Interviewer: The target is a carrier domain-containing protein from Actinomycetota: MSNVLTDHTIKTLLVAVGADPAIETTDFDASFEDLDLDSLARAEFAARVREATGVDVEDRLDPTVTPSAVRRMVLDQLSTVDG

The starting design is a nanobody, numbered sequentially rather than by an antibody scheme: QVQLAESGGGLVQPGGSLRLSCSASGGSSKIYEMGWYRQAPGKQRELVASILNLSDPLTNYADSVKGRFTISRDNVEKRVYLEMNNLKPEDTAVYYCNALSVRGEYWGQGTQVTVSS

The predicted pose of the binder on its target:
């Protein structure tokens, strides 16, 4: 459970939706807005997260949410559903 | 429990090529990502390449291997491959297969790759 959506996975998904390829793990505490990821990018990020993990976070991804917060949302959801 | 079996390591001269293979078996949860890490003596384990098991399979490579290594997967046989070309002495390491699922992270036993004249 603790290793769901590792740092390299999150970076890969962020870059796929338009983030700067040079981002570092410290950037995972910046908001989607600060990363210049608009509502389309956030929706695409959420869709890939849902495909990988089964957890749908799209309705919770406002511009102030961070990639680190998304990982916590997924881990929390998986803890309640799986067990 | 997911079990990973690696193969394909060995001794090769600089400029040579090797193909690593890893097969996954067991477990009930979807494996959403597989990849390769490597560890040289006295160094920390580092990501070499990874591939997400999505409709749009996304790959990630360490800068040191871009253009030389290619990760791919075979969905039918639940395998991942690492094609390593133009190998250099600094690629010498134990290479580990890695798999991620919502149930946990899994590792292979490792396979030695040695690049030496």
């Amino acid at each position: 459970m603790s290793n769901v959506l590792t740092d390299h996975t999150i970076k890969t998904l962020l870059v796929a939706v338009g983030a700067d390829p040079a981002i570092e793990t410290t950037d995972f505490d910046a908001s989607f807005e600060d990363l210049d990821l608009d509502s389309l990018a956030r929706a695409e990020f959420a869709a890939r997260v849902r495909e990988a993990t089964g957890v749908d976070v799209e309705d919770r991804l406002d511009p102030t949410v961070t990639p680190s917060a998304v990982r916590r949302m997924v881990l929390d959801q998986l803890s309640t559903v799986d067990g | 429990q997911v079990q990973l079996a690696e193969s394909g390591g060995g001794l090769v001269q600089p400029g040579g090529s090797l193909r690593l293979s890893c097969s996954a078996s067991g477990g009930s949860s979807k494996i959403y990502e597989m990849g390769w890490y490597r560890q040289a003596p006295g160094k920390q384990r580092e990501l070499v390449a990874s591939i997400l098991n999505l409709s749009d399979p996304l790959t990630n490579y360490a800068d040191s291997v871009k253009g030389r290594f290619t990760i791919s997967r075979d969905n039918v046989e639940k395998r991942v491959y690492l094609e390593m070309n133009n190998l250099k002495p600094e690629d010498t390491a134990v290479y580990y297969c890695n798999a991620l699922s919502v149930r946990g992270e899994y590792w292979g036993q490792g396979t030695q790759v040695t690049v030496s004249s």

How does it sit?

Designer: Against a mostly helical surface. In CDR1, Tyr32 hydrogen-bonds to the target's Leu5 backbone, and Glu33 to its His8 and Thr9. In CDR2, Leu52 meets target Leu13, while Leu54 lies against target Arg48, Glu51 and Ala52. CDR3's Val102 rests on target Thr53 and Leu78. These structures, and every verdict on binding, are computed rather than measured. Each step mutates the parent, the best nanobody so far.

Interviewer: What does Ser55→His + Val102→Ser + Arg103→Phe do?

Designer: Predicted affinity is far lower. The parent's Ser55 hydrogen-bonds to target Glu51, and Val102 supplies a nonpolar contact. The variant has no reliable placement, so the cause stays open.

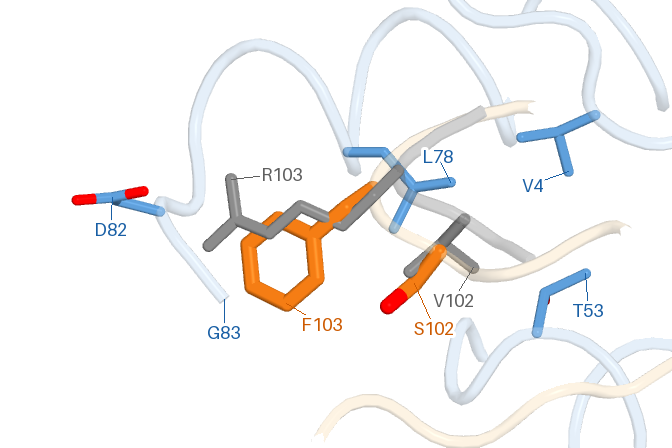
Val102→Ser and Arg103→Phe near target Thr53, Leu78 and Asp82, with old side chains gray, new ones orange and target residues blue. In every panel, a dashed line is a polar contact in that particular model; the text counts only contacts that most of the models share.

Interviewer: And Leu54→His + Leu100→His?

Designer: That is expected to hurt badly. Both leucines touch the target, Leu100 at its Thr6. Polar rings may be poor substitutes, but the resulting complex is too uncertain to tell.

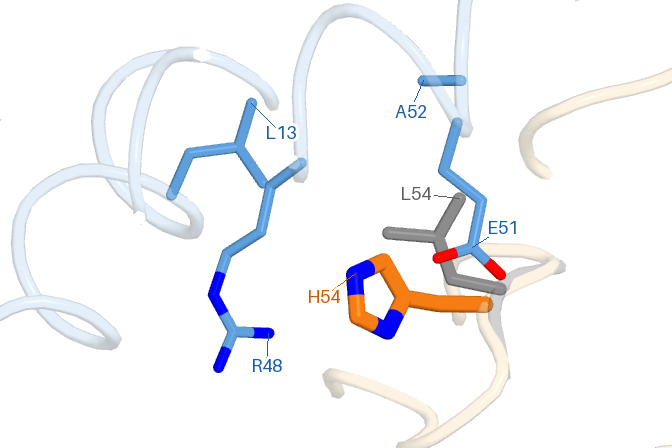
Leu54→His beside target Arg48, Glu51 and Ala52.

Interviewer: What about Tyr32→Phe + Leu54→Phe?

Designer: It is predicted to weaken binding greatly, leaving no dependable pose. Position 32 loses its hydroxyl and position 54 gains bulk; either could matter.

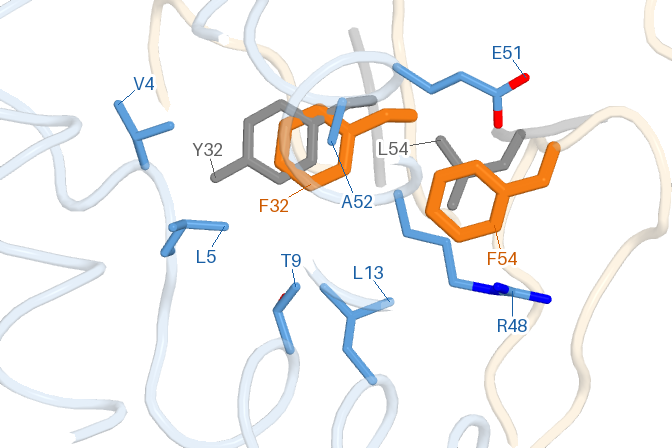
Tyr32→Phe and Leu54→Phe near target Leu5, Arg48 and Ala52.

Interviewer: Ser50→Pro + Thr59→Ser, in CDR2?

Designer: Predicted affinity is lower. The original residues only graze target His8 and Thr12, and the variant's placement is uncertain. Proline might distort the backbone.

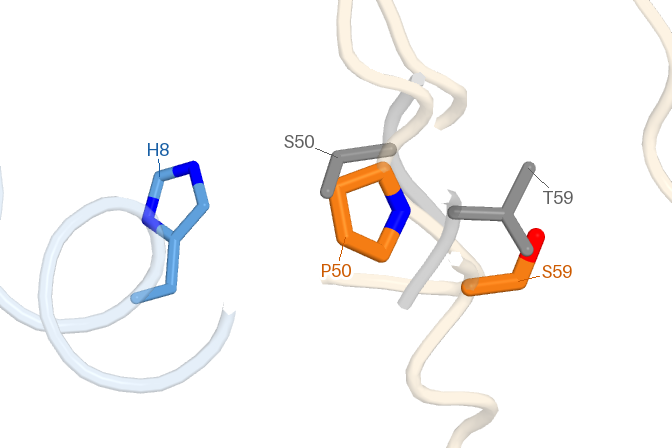
Ser50→Pro and Thr59→Ser, with target His8.

Interviewer: How does Ser55→Tyr + Glu105→Asp fare?

Designer: It is expected to be a weaker binder. Both mutations alter hydrogen-bonding residues, which face target Glu51 and Asn3 respectively. Without a trustworthy pose, I can't say which bonds survive.

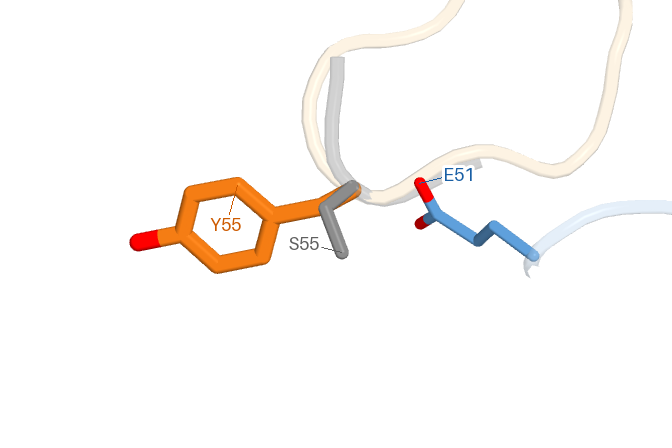
Ser55→Tyr beside target Glu51.

Interviewer: Next, Ser50→His + Leu100→Asn?

Designer: The modelled interaction gets stronger, and this becomes the parent. Where serine hardly reaches, His50 lies against target His8 and hydrogen-bonds to target Thr12. Asn100 only brushes target Asn3 and Thr6, and Glu33 lets go of His8. The histidine's reach plausibly outweighs those losses, though neither mutation is tested alone.

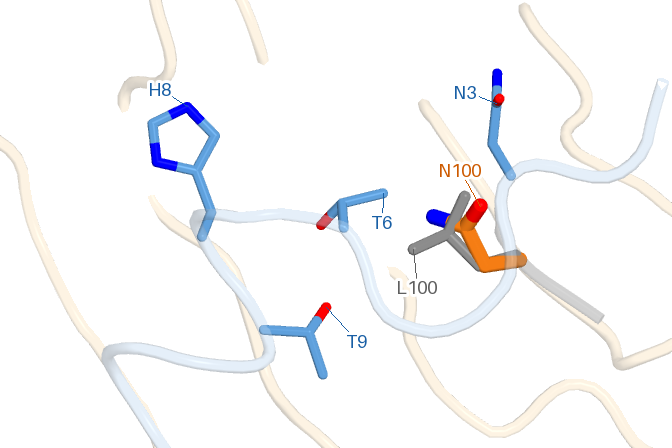
Leu100→Asn near target Asn3 and Thr6.

Interviewer: Then Leu54→His + Arg103→Asn?

Designer: That is expected to hurt. His54 gains hydrogen bonds to target Arg48 but loses leucine's contact with target Ala52. Asn103 gives up the salt bridge this parent's arginine makes with target Asp82. The new bonds apparently don't cover the cost.

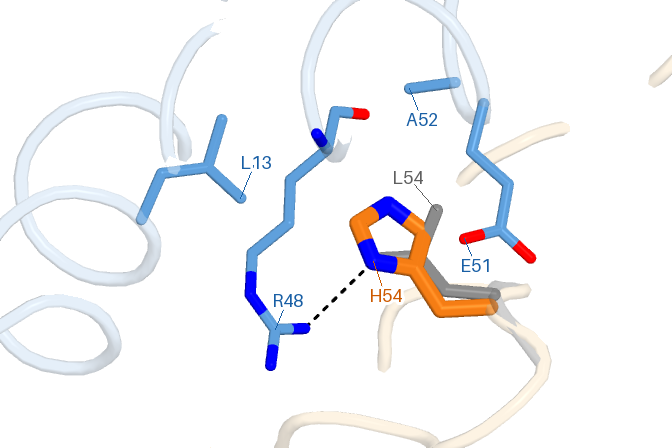
Leu54→His among target Arg48, Glu51 and Ala52.

Interviewer: Leu54→Tyr + Ser55→Phe + Val102→Ala?

Designer: Predicted affinity falls sharply, and no credible pose emerges. Adjacent rings may crowd the target's helix around Glu51, while alanine offers less surface to its Thr53 and Leu78.

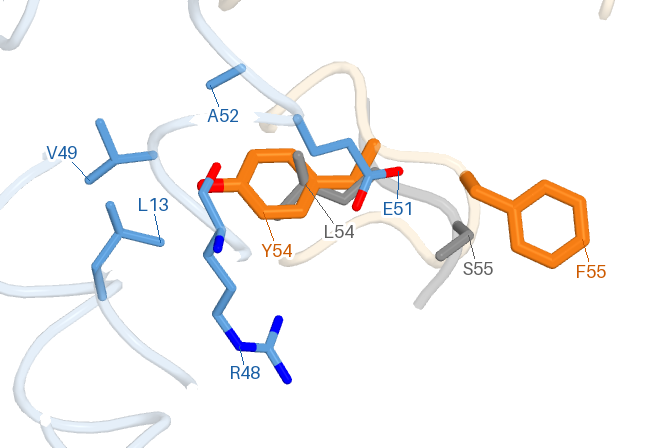
Leu54→Tyr and Ser55→Phe near target Arg48, Glu51 and Ala52.

Interviewer: What comes of Ser28→Asp + Asn53→Leu?

Designer: The pair is predicted to strengthen binding and is carried forward. Neither position, in CDR1 and CDR2 respectively, steadily touches the target before or after, and the nanobody's Leu58 loses contact with target Thr12. The contacts don't explain this gain.

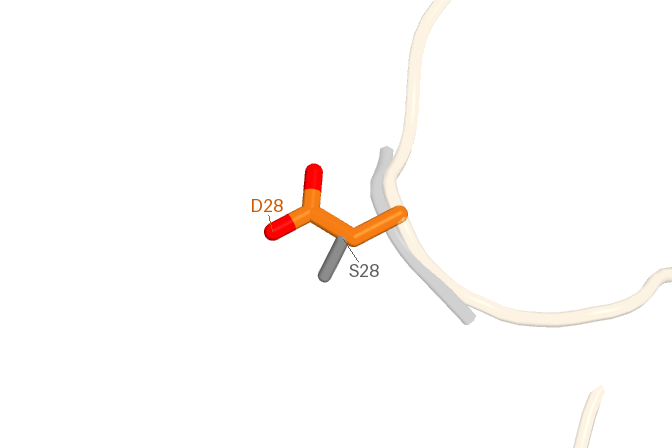
Ser28→Asp, with no target residue close enough to draw.

Interviewer: And Tyr32→Val + Leu52→Phe + Val102→Ala?

Designer: The modelled interaction gets much weaker, with no clear placement. Leu52 nestles against target Thr9, Thr12 and Leu13, where a ring may not fit, and the other mutations shrink contacting side chains.

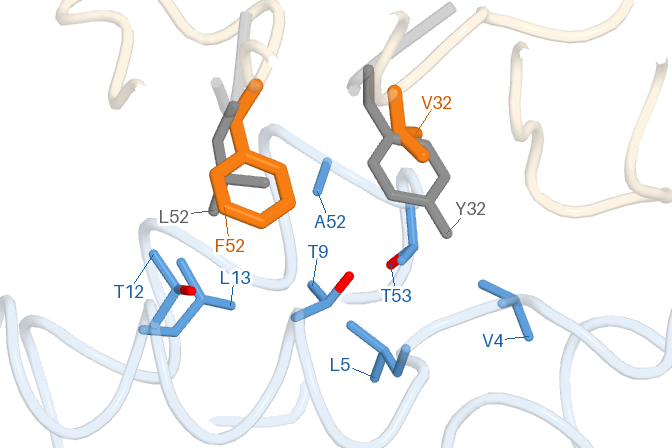
Tyr32→Val and Leu52→Phe near target Leu5, Thr9 and Leu13.

Interviewer: How about Lys30→Phe + Ser55→Lys?

Designer: Predicted affinity is essentially unchanged, so the parent stays. Phe30 loses lysine's hydrogen bond to the target's Glu51 backbone. Lys55 drops serine's side-chain bond to Glu51, but keeps the backbone one and leans against that residue. The lost bonds seem dispensable or compensated.

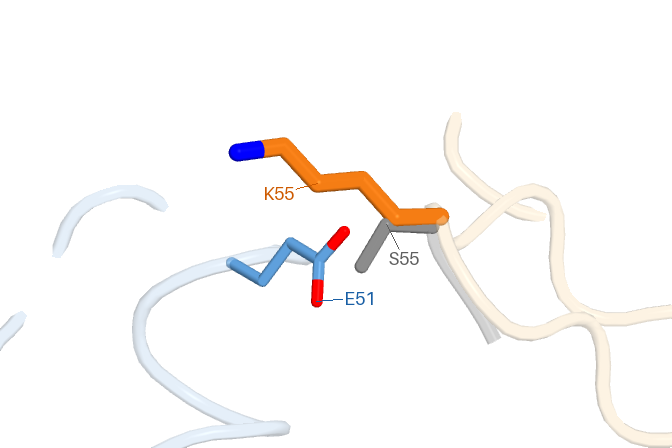
Ser55→Lys next to target Glu51.

Interviewer: Now Ile31→Leu + Ser55→Lys + Gly104→Ala?

Designer: This is expected to help, and it becomes the parent. Lys55 again keeps the backbone bond to target Glu51, while positions 31 and 104 make no lasting contact. Tyr32, however, trades its bond to target Leu5 for bonds to the Val4 and Thr6 backbones. That reseating may explain the gain, but no single mutation can be credited.

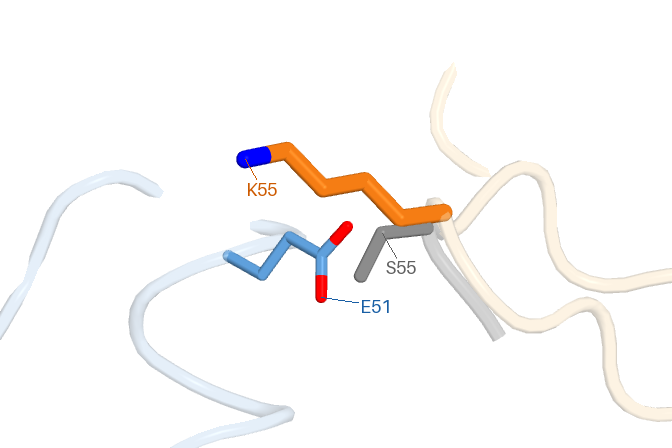
Ser55→Lys alongside target Glu51.

Interviewer: Tyr32→Asn + Leu58→Tyr + Asn100→Tyr?

Designer: It is expected to be a far weaker binder, without a reliable pose. Asparagine probably cannot span target Val4, Leu5, Thr9 and Ala52 as tyrosine does. The new rings also add bulk, at position 58 facing target Ala16.

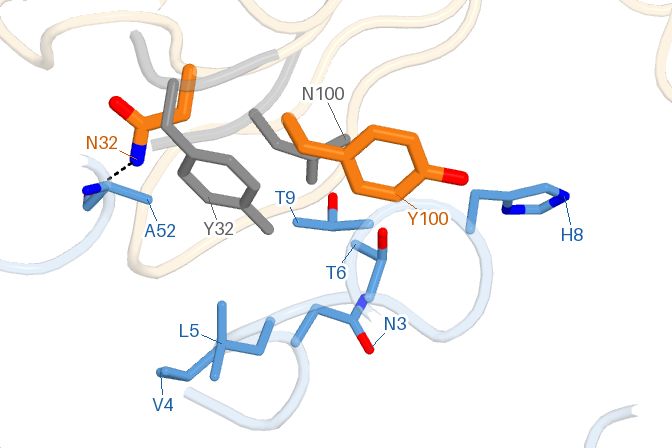
Tyr32→Asn and Asn100→Tyr near target Asn3, Val4 and Thr6.

Interviewer: What about Leu52→Lys + Leu54→Lys + Ser101→Phe?

Designer: Predicted affinity is much lower, and the pose is unresolved. Charged side chains replace leucines that sit against the target's helices. Burying them near target Leu13 and Arg48 would probably be costly.

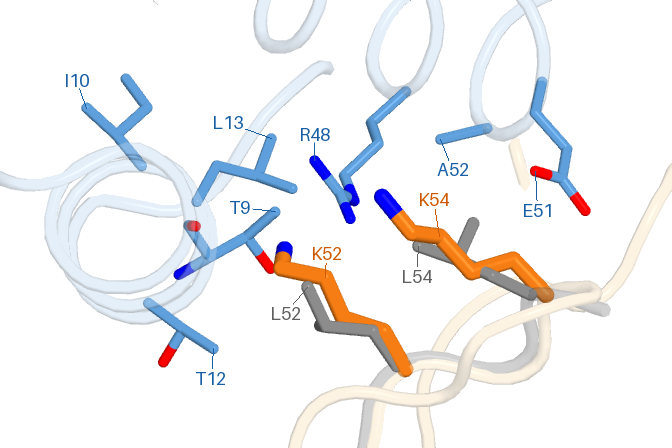
Leu52→Lys and Leu54→Lys laid onto the parent's pose, near target Leu13 and Arg48.

Interviewer: Ser101→Tyr + Val102→Ser, in CDR3?

Designer: The modelled interaction weakens. Ser102 keeps target Thr53 but loses valine's contacts with Val4 and Leu78, and Tyr101 finds no steady partner. Tyr32 also reverts to bonding with target Leu5. That nonpolar patch seems to prefer valine to a small polar residue.

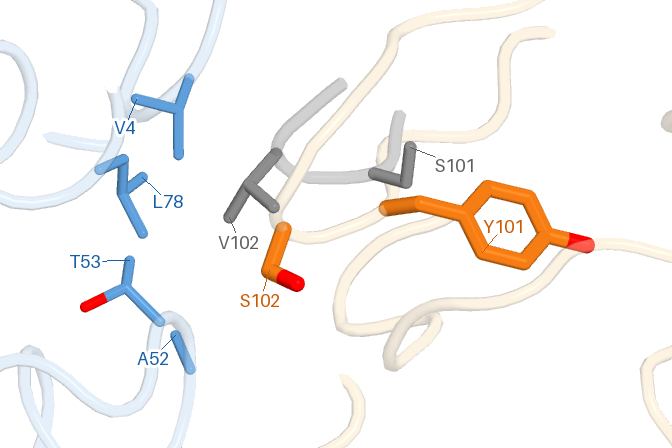
Ser101→Tyr and Val102→Ser near target Val4, Thr53 and Leu78.

Interviewer: And Tyr32→Met + Leu54→Met + Asn100→Phe?

Designer: These are predicted to weaken binding substantially. Met32 retains only target Ala52, losing tyrosine's backbone bonds, while Met54 slips off Ala52. Phe100 gains contact with target Asn3 and Thr6, but Val102 leaves target Leu78. Nonpolar character alone seems insufficient; shape and hydrogen bonding probably matter too.

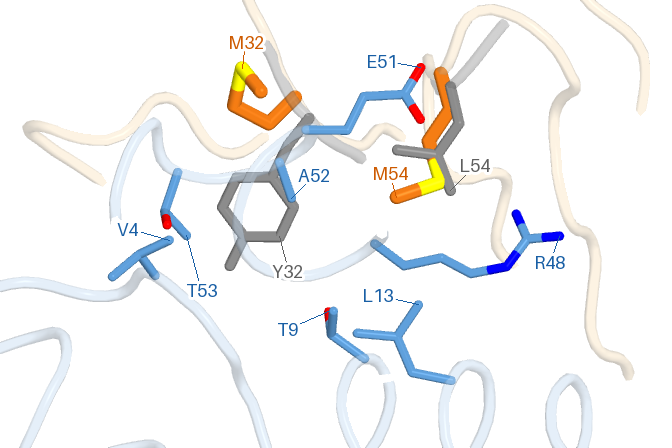
Tyr32→Met and Leu54→Met near target Val4, Arg48 and Ala52.

Interviewer: Lys30→Ser + Leu52→Pro + Arg103→Ile?

Designer: They are expected to hurt severely, and the variant cannot be placed with confidence. Lys30 has been replaced without net loss, and Arg103 now only skims target Asp82. I suspect the proline, which removes leucine's reach and constrains CDR2.

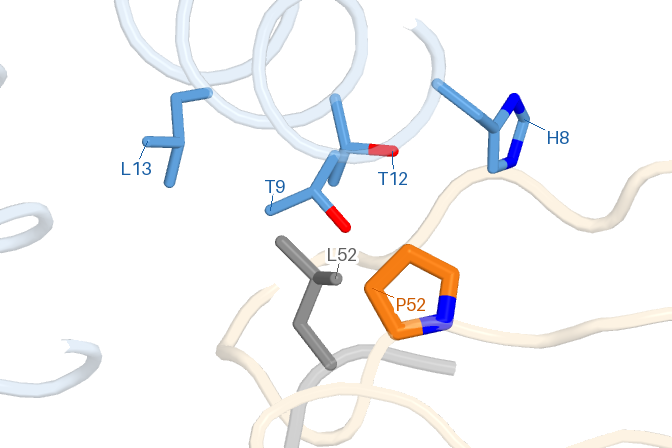
Leu52→Pro near target Thr9, Thr12 and Leu13.

Interviewer: What does Tyr32→Pro + Arg103→Ser do?

Designer: Predicted affinity drops steeply. Pro32 touches only target Ala52 and loses the backbone bonds. Position 103 is marginal either way, with serine grazing target Met1 and Ser2, so losing tyrosine is the likelier cause.

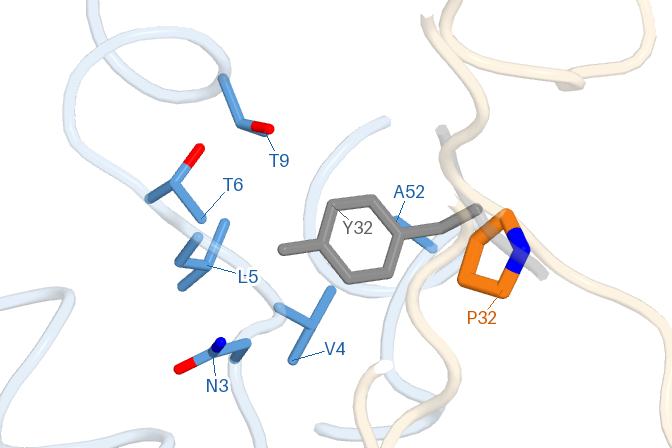
Tyr32→Pro near target Val4, Thr6 and Ala52.

Interviewer: And Tyr32→Ala + Leu52→Tyr?

Designer: The modelled interaction gets far weaker, with no convincing pose. Alanine lacks tyrosine's ring and hydroxyl, and a tyrosine at 52 may crowd target Thr9, Thr12 and Leu13.

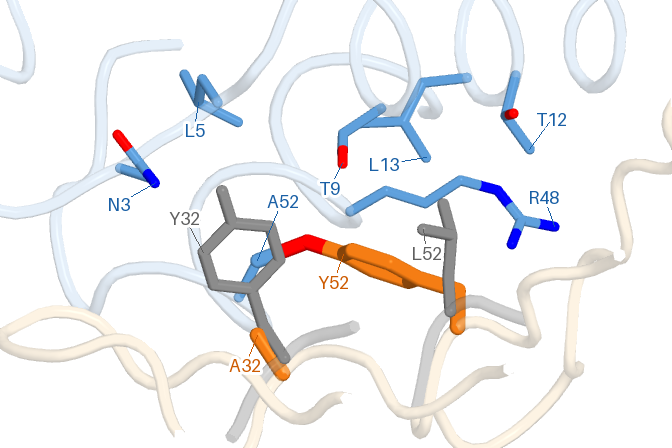
Tyr32→Ala and Leu52→Tyr near target Leu5, Thr9 and Leu13.

Interviewer: Which design comes out best?

Designer: The one carrying Ser28→Asp + Ile31→Leu + Ser50→His + Asn53→Leu + Ser55→Lys + Leu100→Asn + Gly104→Ala. Its predicted affinity is far higher than the starting design's, and its interface is modelled confidently.

Its sequence is: QVQLAESGGGLVQPGGSLRLSCSASGGDSKLYEMGWYRQAPGKQRELVAHILLLKDPLTNYADSVKGRFTISRDNVEKRVYLEMNNLKPEDTAVYYCNANSVRAEYWGQGTQVTVSS

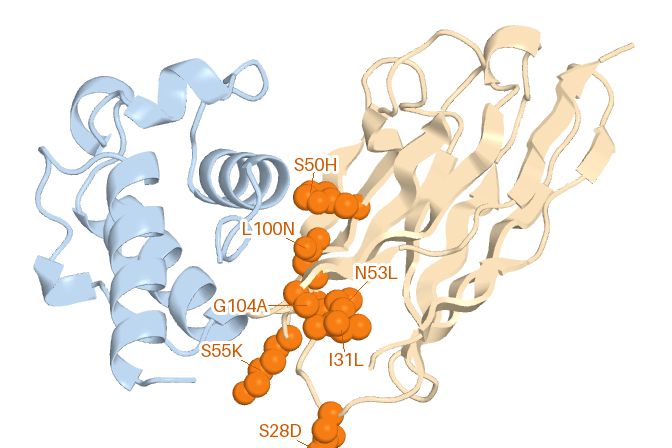
The whole final complex, with the target pale blue, the binder pale orange and side chains differing from the start as orange spheres.

Interviewer: So what does this target want from a binder?

Designer: The predictions favor tyrosine at 32, combining broad ring contact with hydrogen bonds to the target's Val4 and Thr6 backbones. They favor medium-sized, branched nonpolar residues against its helices: Leu52 at target Thr9, Thr12 and Leu13; Leu54 at target Arg48, Glu51 and Ala52; and Val102 at target Val4, Thr53 and Leu78. Polar partners suit the target's threonines, with His50 bonding to Thr12 and Glu33 to Thr6 and Thr9. Position 55 accepts serine or lysine, both bonding to target Glu51 through their backbone.

Since mutations always come in groups, the cautions are inferences. The predictions argue against replacing Tyr32, putting rings or lysine at 52 or 54, putting proline at 50 or 52, shrinking Val102, and placing aromatic rings at 55 or 100.